Side-chain swaps in a nanobody against a Caldibacillus debilis Gcp-like protein

The starting design is a 119-residue nanobody modelled against a mostly helical face of its target, the Gcp-like domain-containing protein of Caldibacillus debilis.

Target: MNILAIDTSTEIMGIGLINGEKVLGEYMTNIKRTHSVRVLAAVRELLDDCRVTLPEINKVVVTSGPGSYTGLRIGITIAKTLAWTMNIPLSGVSTLQVMAASGGKNFGGFIAPVIDARRGNIYSGLYRWNAAGKPEPVLEDRHVSAKEWAERLSRYSEQILFLGYDAAKHEQTFAEVLGERALFGSLTDHLIRPAELARLGMEAPDADVHSFTPSYLRLAEAEAKWREKNG

Starting design: EVKLVESGGGLVQPGGSLRLSCAASGFGGVTLWSGWYRQTPGKQRDLVADITPLGGTEYGDSVKGRFTISRDNTKNTVYLQMNSLKPEDTAVYYCARFLIISGRIEMYWGQGTQVTVSS

Predicted structure:
Amino acid sequence: MNILAIDTSTEIMGIGLINGEKVLGEYMTNIKRTHSVRVLAAVRELLDDCRVTLPEINKVVVTSGPGSYTGLRIGITIAKTLAWTMNIPLSGVSTLQVMAASGGKNFGGFIAPVIDARRGNIYSGLYRWNAAGKPEPVLEDRHVSAKEWAERLSRYSEQILFLGYDAAKHEQTFAEVLGERALFGSLTDHLIRPAELARLGMEAPDADVHSFTPSYLRLAEAEAKWREKNG
Amino acid sequence: EVKLVESGGGLVQPGGSLRLSCAASGFGGVTLWSGWYRQTPGKQRDLVADITPLGGTEYGDSVKGRFTISRDNTKNTVYLQMNSLKPEDTAVYYCARFLIISGRIEMYWGQGTQVTVSS
Repeated sequence: MNILAIDTSTEIMGIGLINGEKVLGEYMTNIKRTHSVRVLAAVRELLDDCRVTLPEINKVVVTSGPGSYTGLRIGITIAKTLAWTMNIPLSGVSTLQVMAASGGKNFGGFIAPVIDARRGNIYSGLYRWNAAGKPEPVLEDRHVSAKEWAERLSRYSEQILFLGYDAAKHEQTFAEVLGERALFGSLTDHLIRPAELARLGMEAPDADVHSFTPSYLRLAEAEAKWREKNG
Repeated sequence: EVKLVESGGGLVQPGGSLRLSCAASGFGGVTLWSGWYRQTPGKQRDLVADITPLGGTEYGDSVKGRFTISRDNTKNTVYLQMNSLKPEDTAVYYCARFLIISGRIEMYWGQGTQVTVSS
């Protein structure tokens, strides 16, 4: 079963291919400019190098967000177009979950992937590895200030591994509140591994290709807070 | 053999309009993506606009609100309507298509058409 994964949710562009037994290939770049042409060319190159044709692809998986507005639209639009054209399943996976899987593998404490959302705000969630070998949410993905997030996380005694290249922008805030419990990933722990995206999406629920859209956490969080007040 | 032919370029005054066309012939595959790109001498090729079979569009920041990409599947042609043209829009405009042919993604580019915006 061949799973094609596409991630353009951040400045990292990732294309991955797995066959359920092994990673056949990954193509990643971390540059500021991503175009649909570059993404499609990367897909073509990876498939050619892996000697896999499009009819042999059984599922497309894409990061659903959070991330940059433009980047998410590019990746999701390409993934939808491929899935629609080939009439195969499409699934979305949280960008933050893929970050946790990519750099947080086998970490014994909690994992908090971070994407900068400007003005002191971030997108983040709290994850822990489960027995099935997946990072599962302890606290749901959300839009929140870095300070408020650090204060929320201070309730735990566990070490917290912060991941993502944007985590460095908020390192002082996290360290001030959490002290030595705040750990930060190394250079290569911050990558968003498209093979991990493919692995996580392999058994994920199928999306409706026509209605699938990015997850914009700010809107989802506001809606959830409204429902708590009014329900 | 797939061949892309651009037309509709030329000289126009600032504020004017042009409509570019990109007709495909020899077409034997399924279109994944169609787009217009432009290049000035000494610079990289920039996205102008693209369109997917599902109707999704994307525009370069400098052309949003002035340019519109569309397609006519019966003529196998992609269009770029360019309004409110500025001297900065002067470039060679290329169309591109990504196709599925024999189970593979194939990329095709046209030869380009010159657009010149000047008094």

Numbering runs sequentially along each chain, not by an antibody scheme. The binder's CDR1 lies against target S36, L40 and L82, and CDR2 follows the helix from target R73 to W84. CDR3 runs along target V37 to D48 and reaches target L54. Every structure and effect on binding here is computed rather than measured.

1. Q: Binder G56 in CDR2 has no steady contact, and I100 in CDR3 rests on target L54. Is G56->D with I100->L favourable or unfavourable for predicted binding? A: Favourable. D56 reaches target T77, and L100 still meets target L54. Binder F98 gains target A41, while W33 leaves target T77 and I78. Aspartate may fill space that glycine leaves empty, though neither swap is tested alone. This mutant becomes the parent, the best design so far and the base for further swaps.

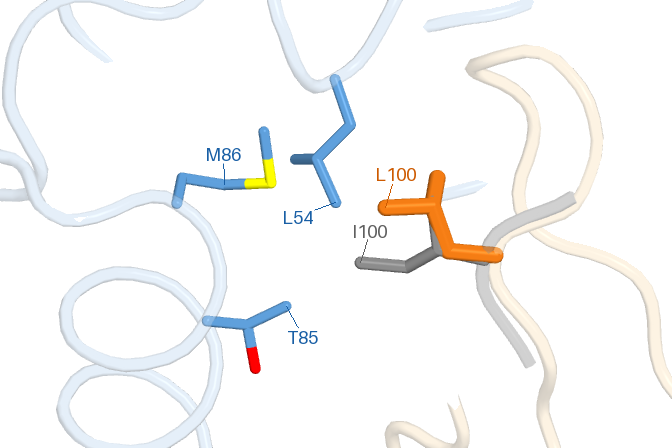
I100->L beside target L54, T85 and M86, with the old side chain gray, the new one orange and target residues blue. In every panel, a dashed line is a polar contact in that particular model; the text follows the consensus of the predictions, so the two can differ.

2. Q: Binder P53 in CDR2 sits against target T81 and W84, and I105 in CDR3 against target R44 and L54. What would you anticipate from P53->R with I105->D? A: A large predicted decline, so the parent stays. The mutant cannot be placed reliably, leaving its contacts unknown. Both swaps put a charge where a nonpolar side chain was nestled, and burying charge is probably costly.

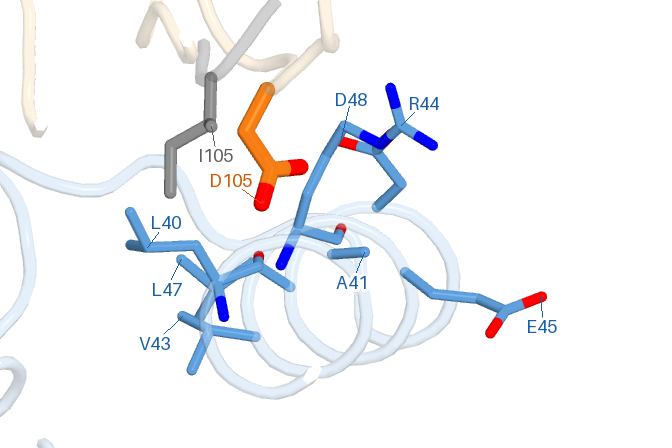
I105->D, overlaid on the parent's pose, near target V43, R44, L47 and D48.

3. Q: Binder E58 in CDR2 hydrogen-bonds to target S36, and M107 in CDR3 touches target V37. True or false: E58->Y with M107->W weakens predicted binding. A: True, and the parent is kept. W107 covers target V37 and A41, but Y58 only grazes target R73. The lost hydrogen bond may outweigh the added packing.

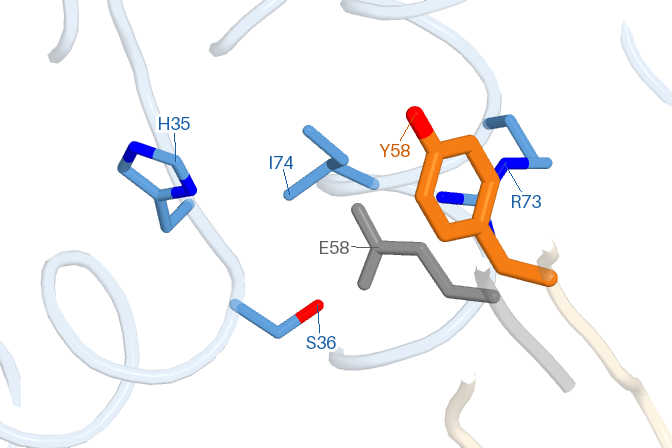
E58->Y with target H35, S36, R73 and I74.

4. Q: Binder L32 in CDR1 touches target T85, P53 meets target T81 and W84, and L100 meets target L54. Could you say whether the binder attaches better after L32->V, P53->A and L100->G? A: No, it is predicted to attach far less well, and the swaps are dropped. V32 shifts to target L40, A53 retains only target W84, and G100 has no steady partner. Shrinking three nonpolar side chains together probably leaves the interface poorly filled.

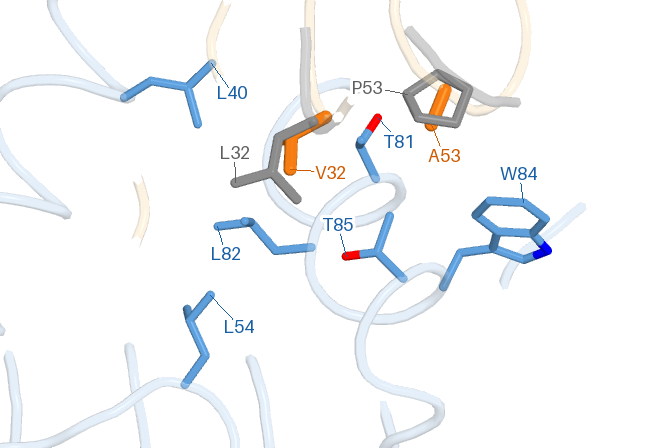
L32->V and P53->A among target L40, T81, W84 and T85.

5. Q: Binder T52 in CDR2 touches target T81. In CDR3, G103 forms a backbone-to-backbone hydrogen bond with target L54, and R104 a salt bridge with target D48. State whether combining T52->R, G103->S and R104->N is favourable for predicted binding. A: Strongly unfavourable, so the parent stands. R52 skims target S36 and I74, S103 meets target P55, and N104 brushes target L54. The backbone bond and salt bridge disappear, and binder P53 and L54 leave target W84. Disruption in both loops likely contributes.

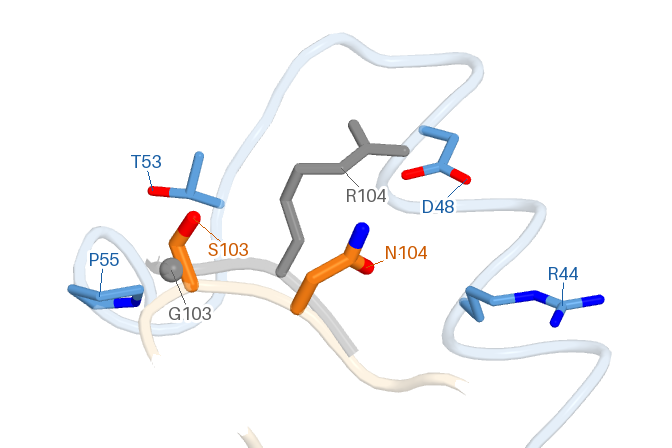
G103->S and R104->N with target R44, D48, T53 and P55.

6. Q: Binder L32 rests on target T85, and binder L54 in CDR2 on target K80 and W84. If you tried L32->S with L54->Y, what would you expect? A: A steep decline in modelled binding, and neither swap is kept. Y54 holds the same partners, but S32 has no steady contact, and binder L100 moves from target L54 to L82 and T85. A small polar serine may leave a gap that rearranges nearby packing, although the tyrosine could share the blame.

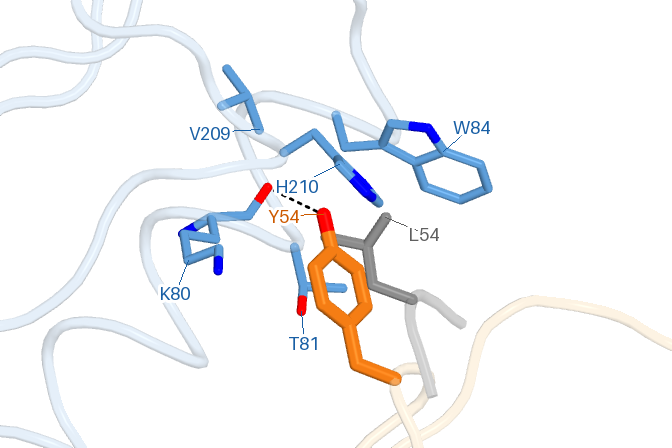
Binder L54->Y near target K80, T81, W84, V209 and H210.

7. Q: Binder D56 touches target T77, L100 touches target L54, and I105 touches target R44 and L54. True or false: D56->N, L100->T and I105->V together make a weaker binder. A: True, it is predicted to be far weaker, and the parent remains. None of the new residues makes steady contact, the pose shifts, and binder D50 loses its hydrogen bond to target S36. Trimming both side chains that grip target L54 plausibly loosens CDR3.

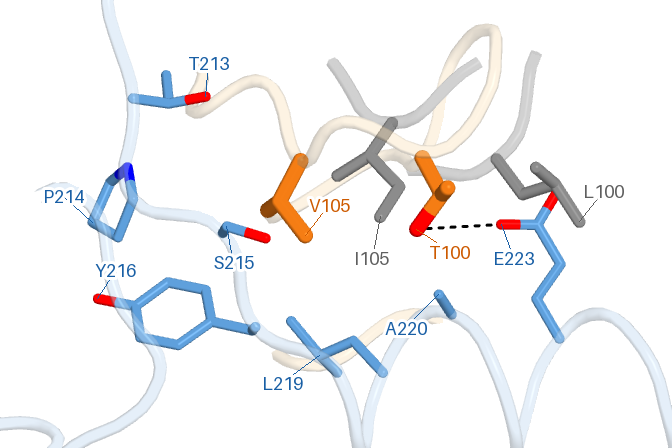
I105->V and L100->T, with the parent overlaid on the mutant's pose, near target P214, Y216, L219 and E223.

8. Q: Binder F98 in CDR3 covers target V37, L40 and A41, while R104 pairs with target D48. Does the binder attach better after F98->V and R104->I? A: No, predicted binding is about as before, and the parent is retained. V98 keeps only target L40, and I104 lightly touches target T53. The lost contacts do not explain this tolerance, which suggests that neither the ring nor the salt bridge is essential.

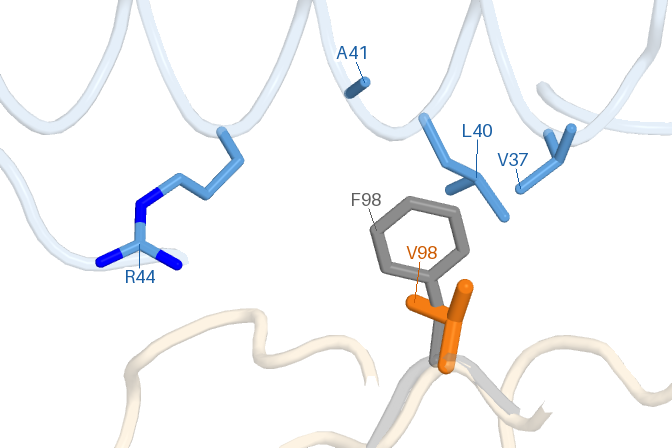
F98->V facing target V37, L40, A41 and R44.

9. Q: Binder W33 in CDR1 hydrogen-bonds to target S36 and lies on target V37 and L40. Binder M107 also touches target V37. Is W33->L with M107->L favourable or unfavourable for predicted binding? A: Favourable, and this mutant becomes the parent. L33 fits against target S36, V37 and L40, while L107 just grazes target R44. Binder T52 gains target T77 and E58 gains target I74, although D50 loses its bond to target S36. Less bulk at position 33 may let CDR2 settle closer.

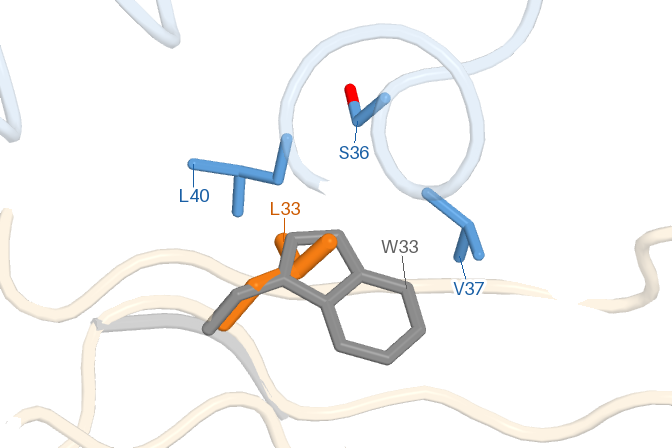
W33->L with target S36, V37 and L40.

10. Q: Binder L54 lies on target K80 and W84, while E58 hydrogen-bonds to target H35 and S36 and touches target I74. What would you anticipate from L54->I with E58->D? A: A predicted decline, so the parent stays. I54 keeps the same partners, but D58 trades the glutamate's contacts for a salt bridge with target R73. Binder L32 also leaves target L82, and T52 leaves target T77. One carbon shorter, aspartate probably cannot reach the same hydrogen-bond partners.

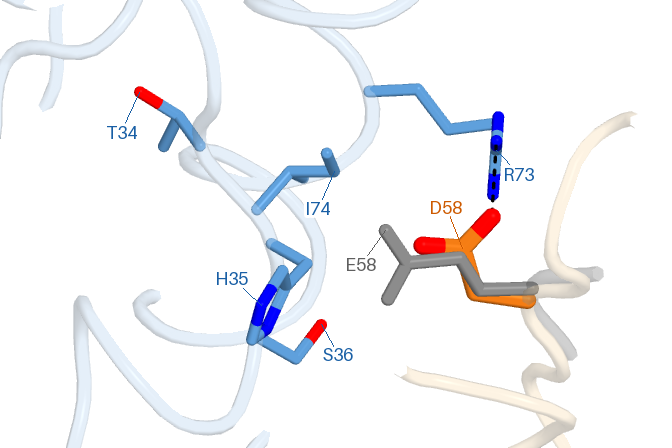
E58->D among target T34, H35, S36, R73 and I74.

11. Q: Binder G29 in CDR1 and S102 in CDR3 lack steady contacts, and V30 in CDR1 only brushes target T85. True or false: G29->Y, V30->K and S102->N together weaken binding. A: False, predicted binding strengthens, and all three swaps pass into the new parent. K30 lies along target T85 and hydrogen-bonds to its backbone, while binder I105 gains target V43. Y29 and N102 have no steady partners. The long reach of lysine is the likeliest explanation, but the other swaps could help shape their loops.

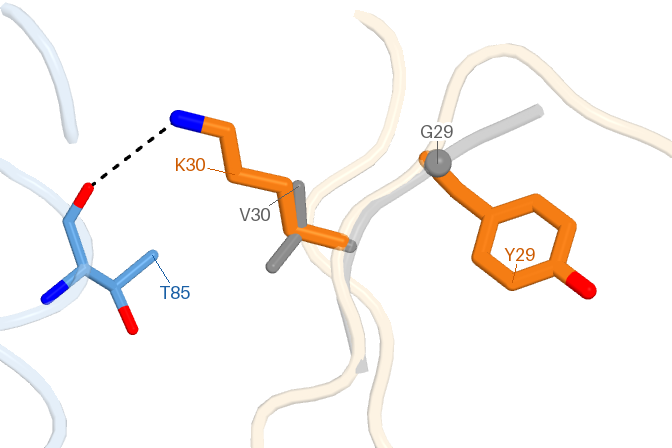
V30->K and G29->Y with target T85.

12. Q: Binder L32 sits against target L82 and T85, and D56 against target T77. Could you say whether L32->P with D56->N makes the binder attach better? A: No, it is predicted to attach far less well, and the parent is kept. P32 moves to target T81, N56 still touches target T77, and binder E58 loses target H35. Proline may distort CDR1 while giving up leucine's reach, and losing the charge at position 56 may also matter.

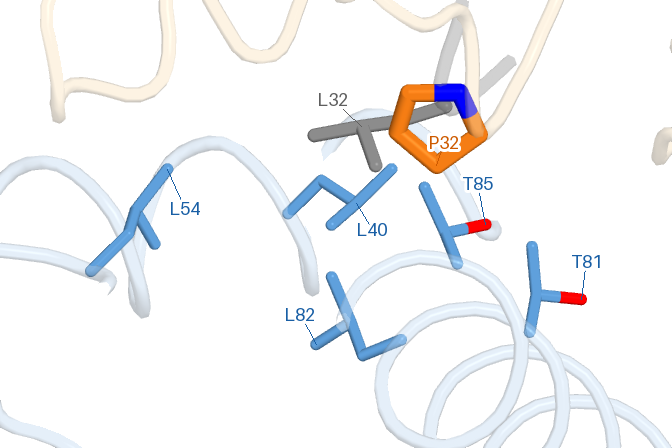
L32->P near target L40, L54, T81, L82 and T85.

13. Q: Binder L33 touches target S36, V37 and L40. Binder I105 contacts target V43, R44 and L54, and its backbone hydrogen-bonds to that arginine. State whether L33->I with I105->T is favourable for predicted binding. A: Unfavourable, so neither swap is kept. I33 retains only target L40, T105 loses target V43 and the hydrogen bond, and binder G103 loses its bond to target L54. A new salt bridge from binder D56 to target K80 does not compensate. Earlier branching at 33 and a smaller, polar side chain at 105 probably fit these nonpolar patches less well.

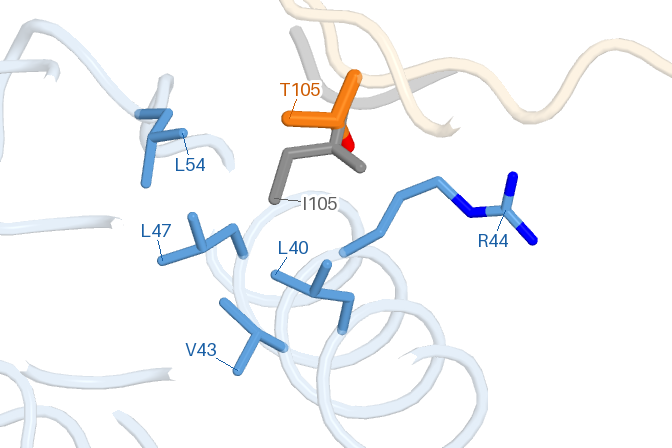
I105->T among target L40, V43, R44, L47 and L54.

14. Q: Binder T52 lightly touches target T77 and T81, and D56 rests on target T77. If you tried T52->R with D56->N, what would you anticipate? A: A large decline in predicted binding, leaving the parent in place. R52 hydrogen-bonds to target S36, both new residues touch target T77, and binder L33 loses target V37. These contacts hardly explain so large a drop. Every mutant carrying either swap fares far worse, but neither is tested alone.

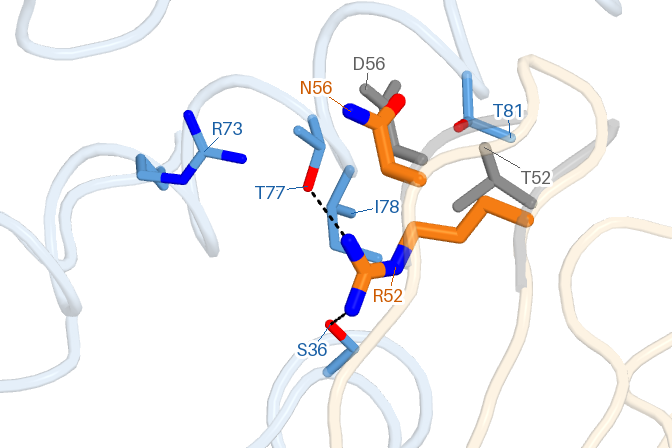
T52->R and D56->N with target S36, R73, T77, I78 and T81.

The best design is mutant 11, predicted to bind far better than the start and modelled with a confident interface. It carries G29->Y, V30->K, W33->L, G56->D, I100->L, S102->N and M107->L.

Final design: EVKLVESGGGLVQPGGSLRLSCAASGFGYKTLLSGWYRQTPGKQRDLVADITPLGDTEYGDSVKGRFTISRDNTKNTVYLQMNSLKPEDTAVYYCARFLLINGRIELYWGQGTQVTVSS

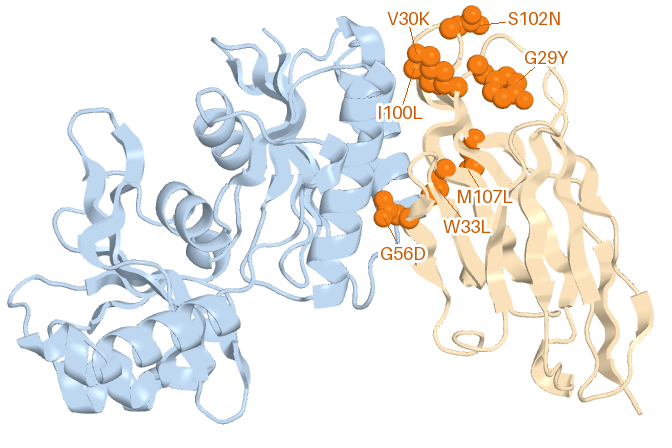
The whole final complex, with the target pale blue, the binder pale orange and side chains that differ from the start as orange spheres.

For this target, the predictions favour well-fitted aliphatic side chains: binder L32 on target L82 and T85, L33 on target V37 and L40, and L100 and I105 around target L54. Binder P53 and L54 cover target W84. Around this core they favour polar groups with enough reach: binder E58 to target H35 and S36, K30 to the backbone of target T85, and D56 beside target T77. Binder G103 adds a backbone bond to target L54, whereas F98 and R104 appear replaceable.

Because the swaps come in groups, each preference is an inference. On that footing, the predictions argue against small or polar residues at binder positions 32, 100 and 105, arginine at 52 or 53, asparagine at 56, and a shorter or aromatic replacement for E58.